The surface this binder covers on FdhD, a formate dehydrogenase accessory protein from Lachnoclostridium sp. An196, is built largely of loops, with helices and a little strand alongside. It mixes aromatic and aliphatic side chains with polar and charged ones, including several arginines and lysines.

Target sequence: MIPARKTEAVPPFFCKREWIYTLADAFLQGMPLHRQTGATHSSFLMADGVILFRCEDIGRHNALDKAIGYGIRNGLDLKNAVLFTSGWIPTDMVMKTVLAGIPVLAGRSVPTKEAVELARKYRLTLIGKMKERGMVCYTGQNSFT

Starting minibinder, 64 residues: QSDREILEEYLEIIRERARENGGKLSKSEFEELLDALEGSLDKSDEAWDLFNEYFREFQKFLEQ

Here is the predicted structure of the unmutated complex.
Amino acid sequence: MIPARKTEAVPPFFCKREWIYTLADAFLQGMPLHRQTGATHSSFLMADGVILFRCEDIGRHNALDKAIGYGIRNGLDLKNAVLFTSGWIPTDMVMKTVLAGIPVLAGRSVPTKEAVELARKYRLTLIGKMKERGMVCYTGQNSFT
Amino acid sequence: QSDREILEEYLEIIRERARENGGKLSKSEFEELLDALEGSLDKSDEAWDLFNEYFREFQKFLEQ
């Protein structure tokens, strides 16, 4: 269990639209196990517009945990990272992202209403409905300027 | 067979299971069904647009 500390809002971060499109395009290229089974979810970790880690898991939370863990193990500056998930986004994914200090969570699918409210509270940039040339920014201030 | 038919089928499954459980699905039941559904859809933007459209109905059955 992570000790209870006062959770801080994520710091300001400028995310480029083209970075989100890069994540969407990488997902559309497919992951080997998903092409074979149709049963896995993916998570990617991006820094400076470059996808540094990609993984698959049957559980979307496990895929997300692997991507966060990669960043921690490799000493990445998570304050400048973008986290991608292929699945829908509940509140605990938002909190995991905020607690890791990652300023952007981008999803192929949609967040729940409660996840959007929580992301707004902690100033997390929350993106959903990612397409090759489209997205919805549910929360975040000046993330794409 | 089509992505819309798959989505309609899952919506009915969700409604039936919710009816059996007092109108809602537990978080774990909801996640299991939606993970299976997402895995069954084509990866095209069109299929995911349909999923996202249906998600507004699905989440009404999510226990919070």

Every structure here is computed, and every verdict on binding comes from a prediction, not a measurement.

The binder meets the target mainly through its second and third helices. On helix 2, F30, E31 and L34 lie against target W88, while E31 and D35 pair with target R60. On helix 3, D45 and D49 pair with target R108 and K131, and W48, N52 and F55 follow the target loop from R108 to T112. Each design is made from the running best, initially this sequence, and compared with it.

Per the model, E31→Y probably impairs recognition of the target. The glutamate, on helix 2, rests against target W88 and forms a salt bridge with R60. Tyrosine is neutral and much bulkier, but the variant cannot be placed reliably on the target, so the cause is uncertain. The starting design stays.

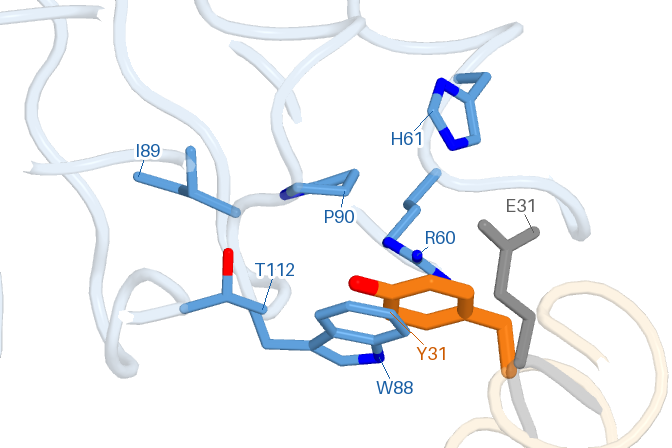
E31→Y laid onto the earlier pose, with the old side chain gray, the new one orange, and target residues, including R60, H61 and W88, blue. Throughout, dashed lines are the polar contacts of just the one model drawn; the text counts only contacts that most of the models share.

Were the binder to take on D35→Y, the expected result would be a loss of binding. One turn along helix 2, this aspartate also pairs with target R60. No dependable complex emerges with tyrosine, though trading a small acid for a large ring plausibly costs that attraction. D35 is kept.

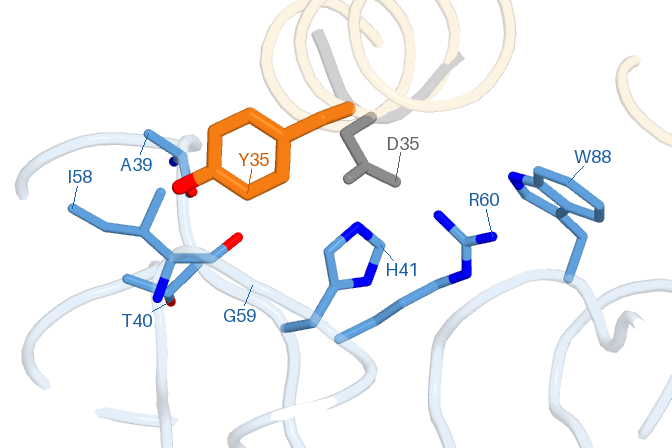
D35→Y overlaid on the earlier pose, near target H41, R60 and W88.

For E31→Q, predicted affinity goes down. Glutamine keeps nearly the shape of glutamate but cannot form its salt bridge with target R60. That suggests the charge helps in the starting design, although there is no trustworthy pose to confirm it. The replacement is dropped.

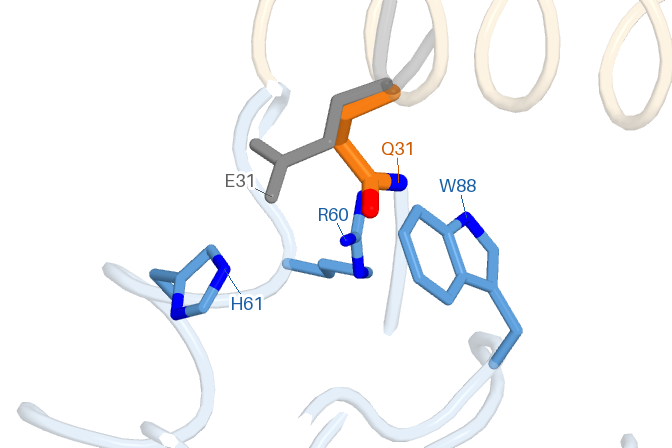
E31→Q overlaid on the earlier pose, beside target R60, H61 and W88.

Evaluated with Q59→E, the binder is predicted to bind more strongly than the running best. The glutamine, on helix 3, only grazes target T112 and K113. Glutamate settles against both and hydrogen bonds to the K113 backbone, probably because a carboxylate is a good acceptor and is welcome near lysine. Elsewhere, binder K43 and S44 lose their backbone hydrogen bonds to target R108, and binder E38 eases away from target H41. E59 is carried forward.

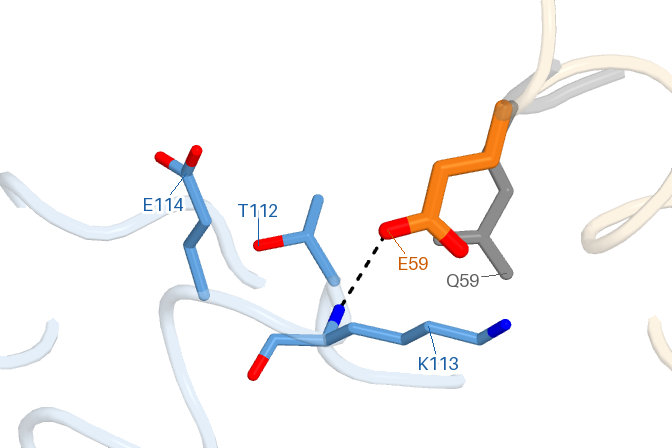
Q59→E with target T112, K113 and E114.

According to the model, F55→Y probably impairs recognition severely. This helix 3 phenylalanine nestles among target W88, V110 and T112. Tyrosine adds only a hydroxyl, yet no reliable pose remains, suggesting a snug site that has little use for a polar group. F55 stays.

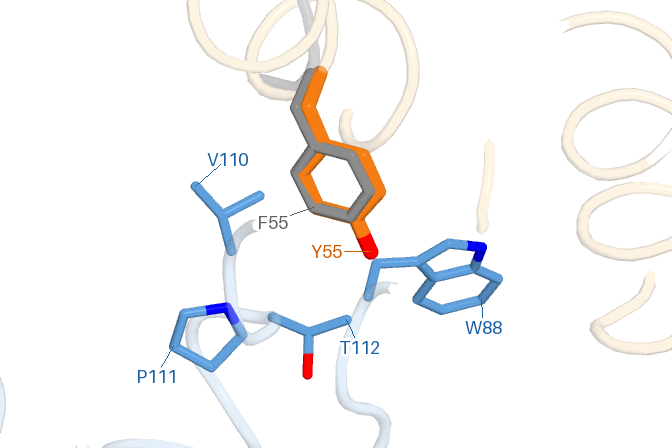
F55→Y laid onto the earlier pose, among target W88, V110, P111 and T112.

Were the binder to adopt L34→M and D45→E together, the predicted result would be improved binding. On helix 2, methionine lies against target W88 as leucine does, and on helix 3, glutamate keeps the salt bridge to target R108. Longer, more flexible side chains may reach the same partners more comfortably, but the contacts do not explain the gain, and neither replacement can be credited alone. Both join the running best.

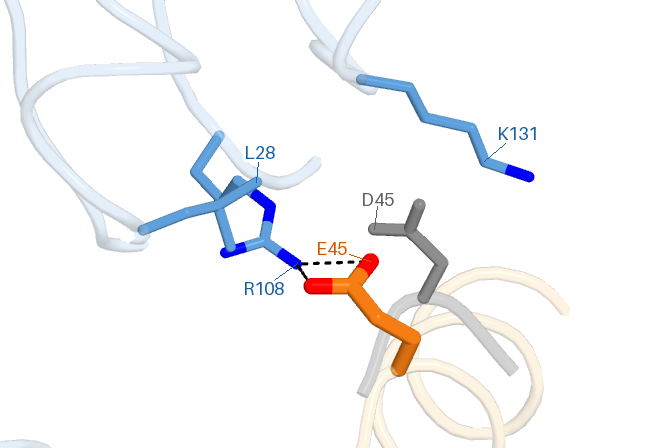
D45→E with target L28, R108 and K131.

With E31→G, predicted affinity stays about level. The glutamate's salt bridge to target R60 and hydrogen bond to H61 disappear, and glycine scarcely reaches R60 or W88. Other contacts shift too: binder K27 loses its pairing with target D92, while binder D35 gains a hydrogen bond to target H41 and binder L62 meets target W88. These changes may offset one another. The charge at position 31 appears dispensable in this design, but with no gain, the running best keeps E31.

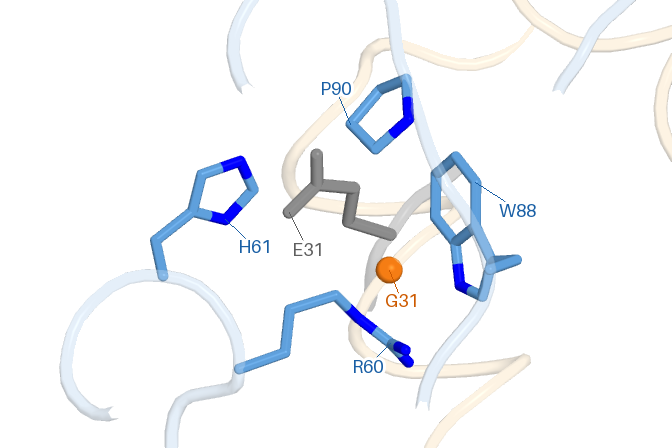
E31→G beside target R60, H61, W88 and P90.

Evaluated with F55→V, R56→Y and E59→S, the binder is expected to bind far more weakly than the running best. Before the change, F55 sits against target W88, V110 and T112, while binder R56 and E59 hydrogen bond to the target backbone at P111 and K113. This whole stretch of helix 3 may lose its grip, but the variant has no credible placement and the blame cannot be divided. None of the three is kept.

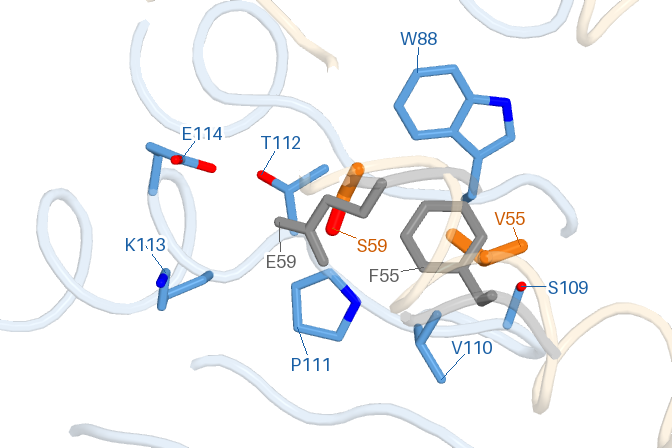
F55→V and E59→S with target W88 and the stretch from S109 to E114.

Per the model, F55→K probably does great harm to recognition. Lysine would bring a charge to the largely nonpolar spot beside target W88 and V110, where shedding its water is likely to be costly. The model finds no convincing pose, and phenylalanine remains.

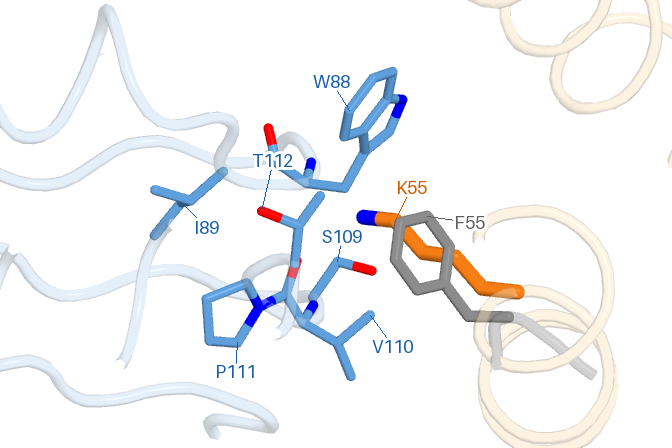
F55→K overlaid on the earlier pose, near target W88, V110 and T112.

Were the binder to take on D42→G, modelled binding would improve. Position 42 lies in the loop between helices 2 and 3, and neither residue makes lasting contact with the target. The gains appear on helix 3, where W48 now touches target F27 and S86, and binder F51 meets target W88. Glycine allows backbone angles that other residues disfavor, so it may let the helices seat themselves better. G42 is carried forward.

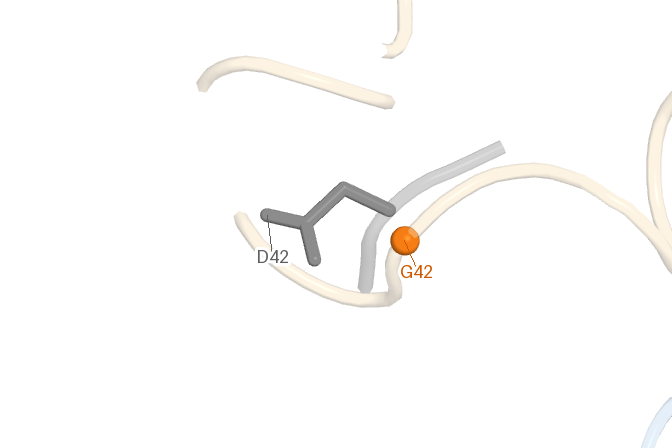
D42→G, with no target residue close enough to be drawn.

For F55→I with Q64→R, predicted affinity drops sharply. Isoleucine is hydrophobic but lacks the flat ring that lies against target W88. At the binder's C-terminus, Q64 touches target E114, which arginine could in principle pair with. No reliable pose shows what happens; the earlier results make position 55 the likelier cause, though this design does not isolate it. Both replacements are discarded.

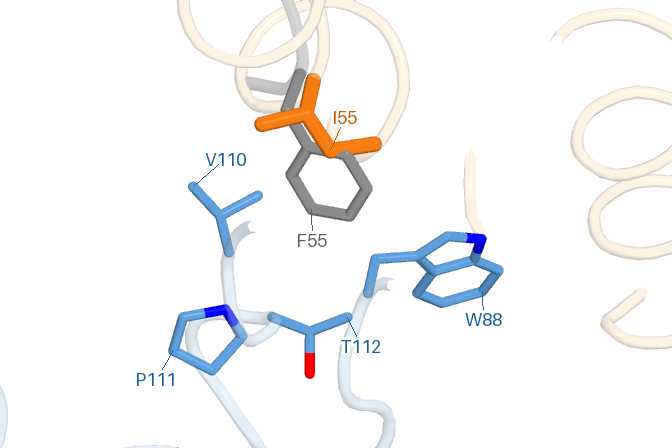
F55→I laid onto the earlier pose, among target W88, V110, P111 and T112.

Evaluated with M34→V, the binder is predicted to bind more weakly than the running best. Valine still touches target W88, and binder D35 gains a hydrogen bond to it. On helix 3, however, W48, F51 and R56 lose their packing against target S86, W88 and K113, respectively. A short, β-branched side chain suits a helix less well and may alter how both helices sit. M34 stays.

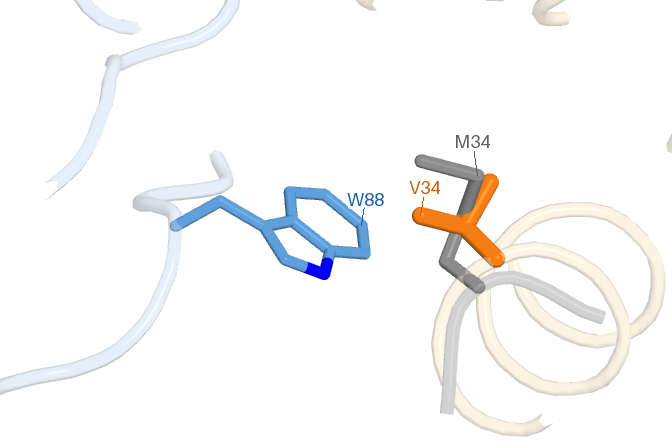
M34→V next to target W88.

In the model, E31→L probably weakens recognition. Leucine rests against target H61 and W88 but gives up the salt bridge to R60 and the hydrogen bond to H61. Binder E38 switches from target H41 to R60 and W88, and binder W48 loses contact with target F27 and S86. Since glycine is tolerated here in an earlier design, lost charge alone is an incomplete explanation; a sizeable neutral side chain may be harder to accommodate than none. E31 is retained.

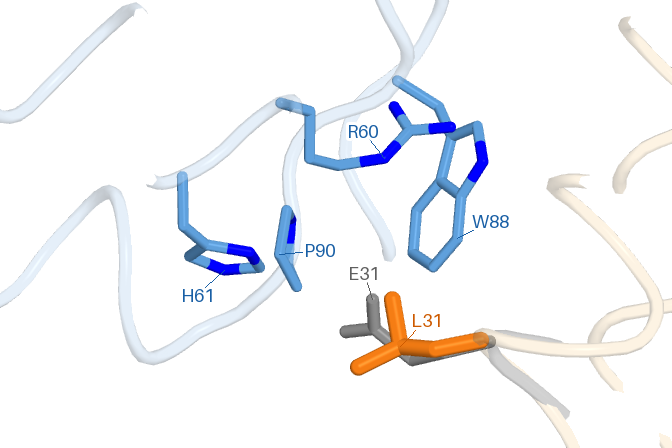
E31→L with target R60, H61, W88 and P90.

Were the binder to accept R56→A and E59→G, the computed result would be a loss of binding. The original helix 3 residues both lean on target K113 and hydrogen bond to the target backbone, whereas neither small replacement holds a steady contact. Lost reach is a likely cause, and glycine may also loosen the helix, but the two replacements cannot be judged separately. The running best is unchanged.

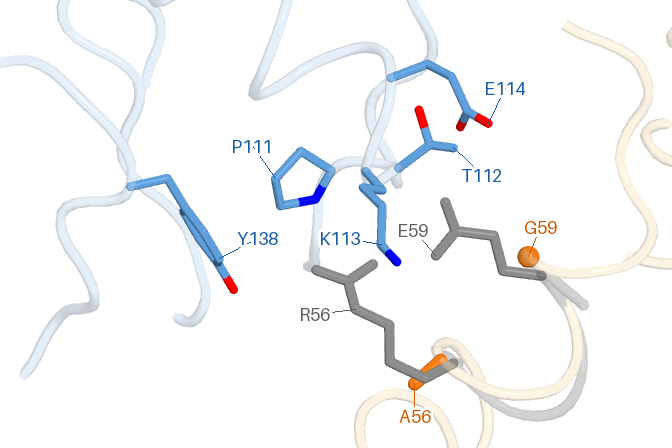
R56→A and E59→G with target P111, T112, K113, E114 and Y138.

With E38→D, predicted affinity falls. The shorter acid on helix 2 keeps both the charge and the hydrogen bond to target H41. Binder W48 trades its contact with target S86 for a hydrogen bond to the R108 backbone, and binder K27 gains one to target T91. These contacts do not clearly explain the loss. E38 stays.

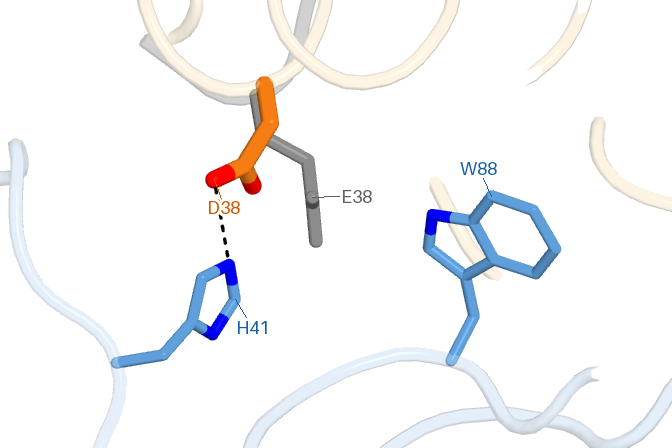
E38→D beside target H41 and W88.

Evaluated with N21→Q, F30→W and S44→T, the binder is expected to bind more strongly than the running best. On helix 2, tryptophan keeps phenylalanine's contact with target W88, and its larger ring system also reaches T112. In the binder's loops, position 21 makes no steady contact before or after, and position 44 goes from brushing target R35 to brushing M31. Binder D35 gains a hydrogen bond to target W88, and binder E45 and F55 now meet target L28 and P111, while binder E31 loses its polar links to target R60 and H61. The broader aromatic surface is a plausible contributor, but no design tests it alone. All three replacements are kept.

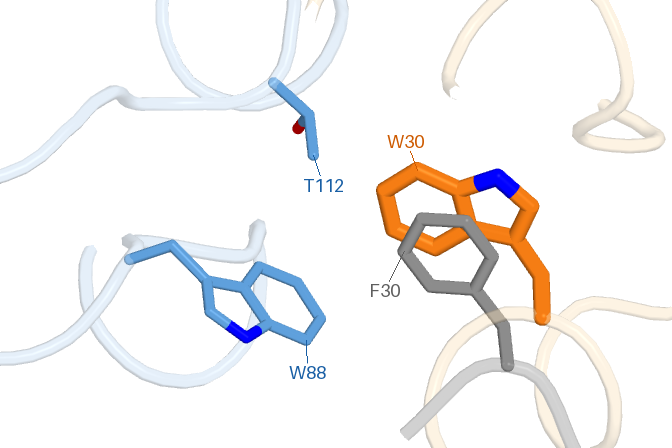
F30→W with target W88 and T112.

This design is the overall best. It carries N21→Q, F30→W, L34→M, D42→G, S44→T, D45→E and Q59→E, has a confidently modelled interface, and is predicted to bind far better than the start.

Final sequence: QSDREILEEYLEIIRERAREQGGKLSKSEWEELMDALEGSLGKTEEAWDLFNEYFREFEKFLEQ

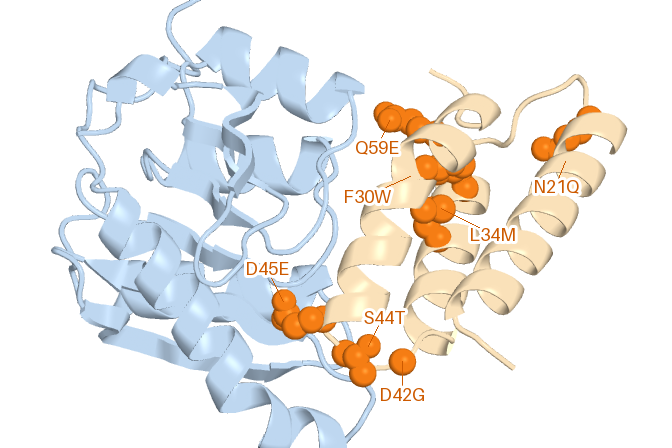
The whole final complex, with the target pale blue, the binder pale orange and the side chains that differ from the start as orange spheres.

The predictions favor a binder that surrounds target W88 with aromatic and flexible nonpolar side chains, here W30, M34, F51 and F55. Phenylalanine at 55 is the clearest preference, since every design that replaces it is predicted to fare far worse. Nearby, binder W48 and N52 cover target F27, M31 and the loop around S109, though neither is varied.

Around this core, the predictions favor acids: binder D35 for target R60, E38 for target H41, and E45 and D49 for target R108, with D49 also reaching K131. They also favor long polar side chains, R56 and E59, that reach the target backbone at P111 and K113, and glycine at 42 in the connecting loop. They argue against tyrosine or lysine at 55, sizeable neutral residues at 31, tyrosine at 35, shorter side chains at 34 or 38, and trimming 56 and 59 together.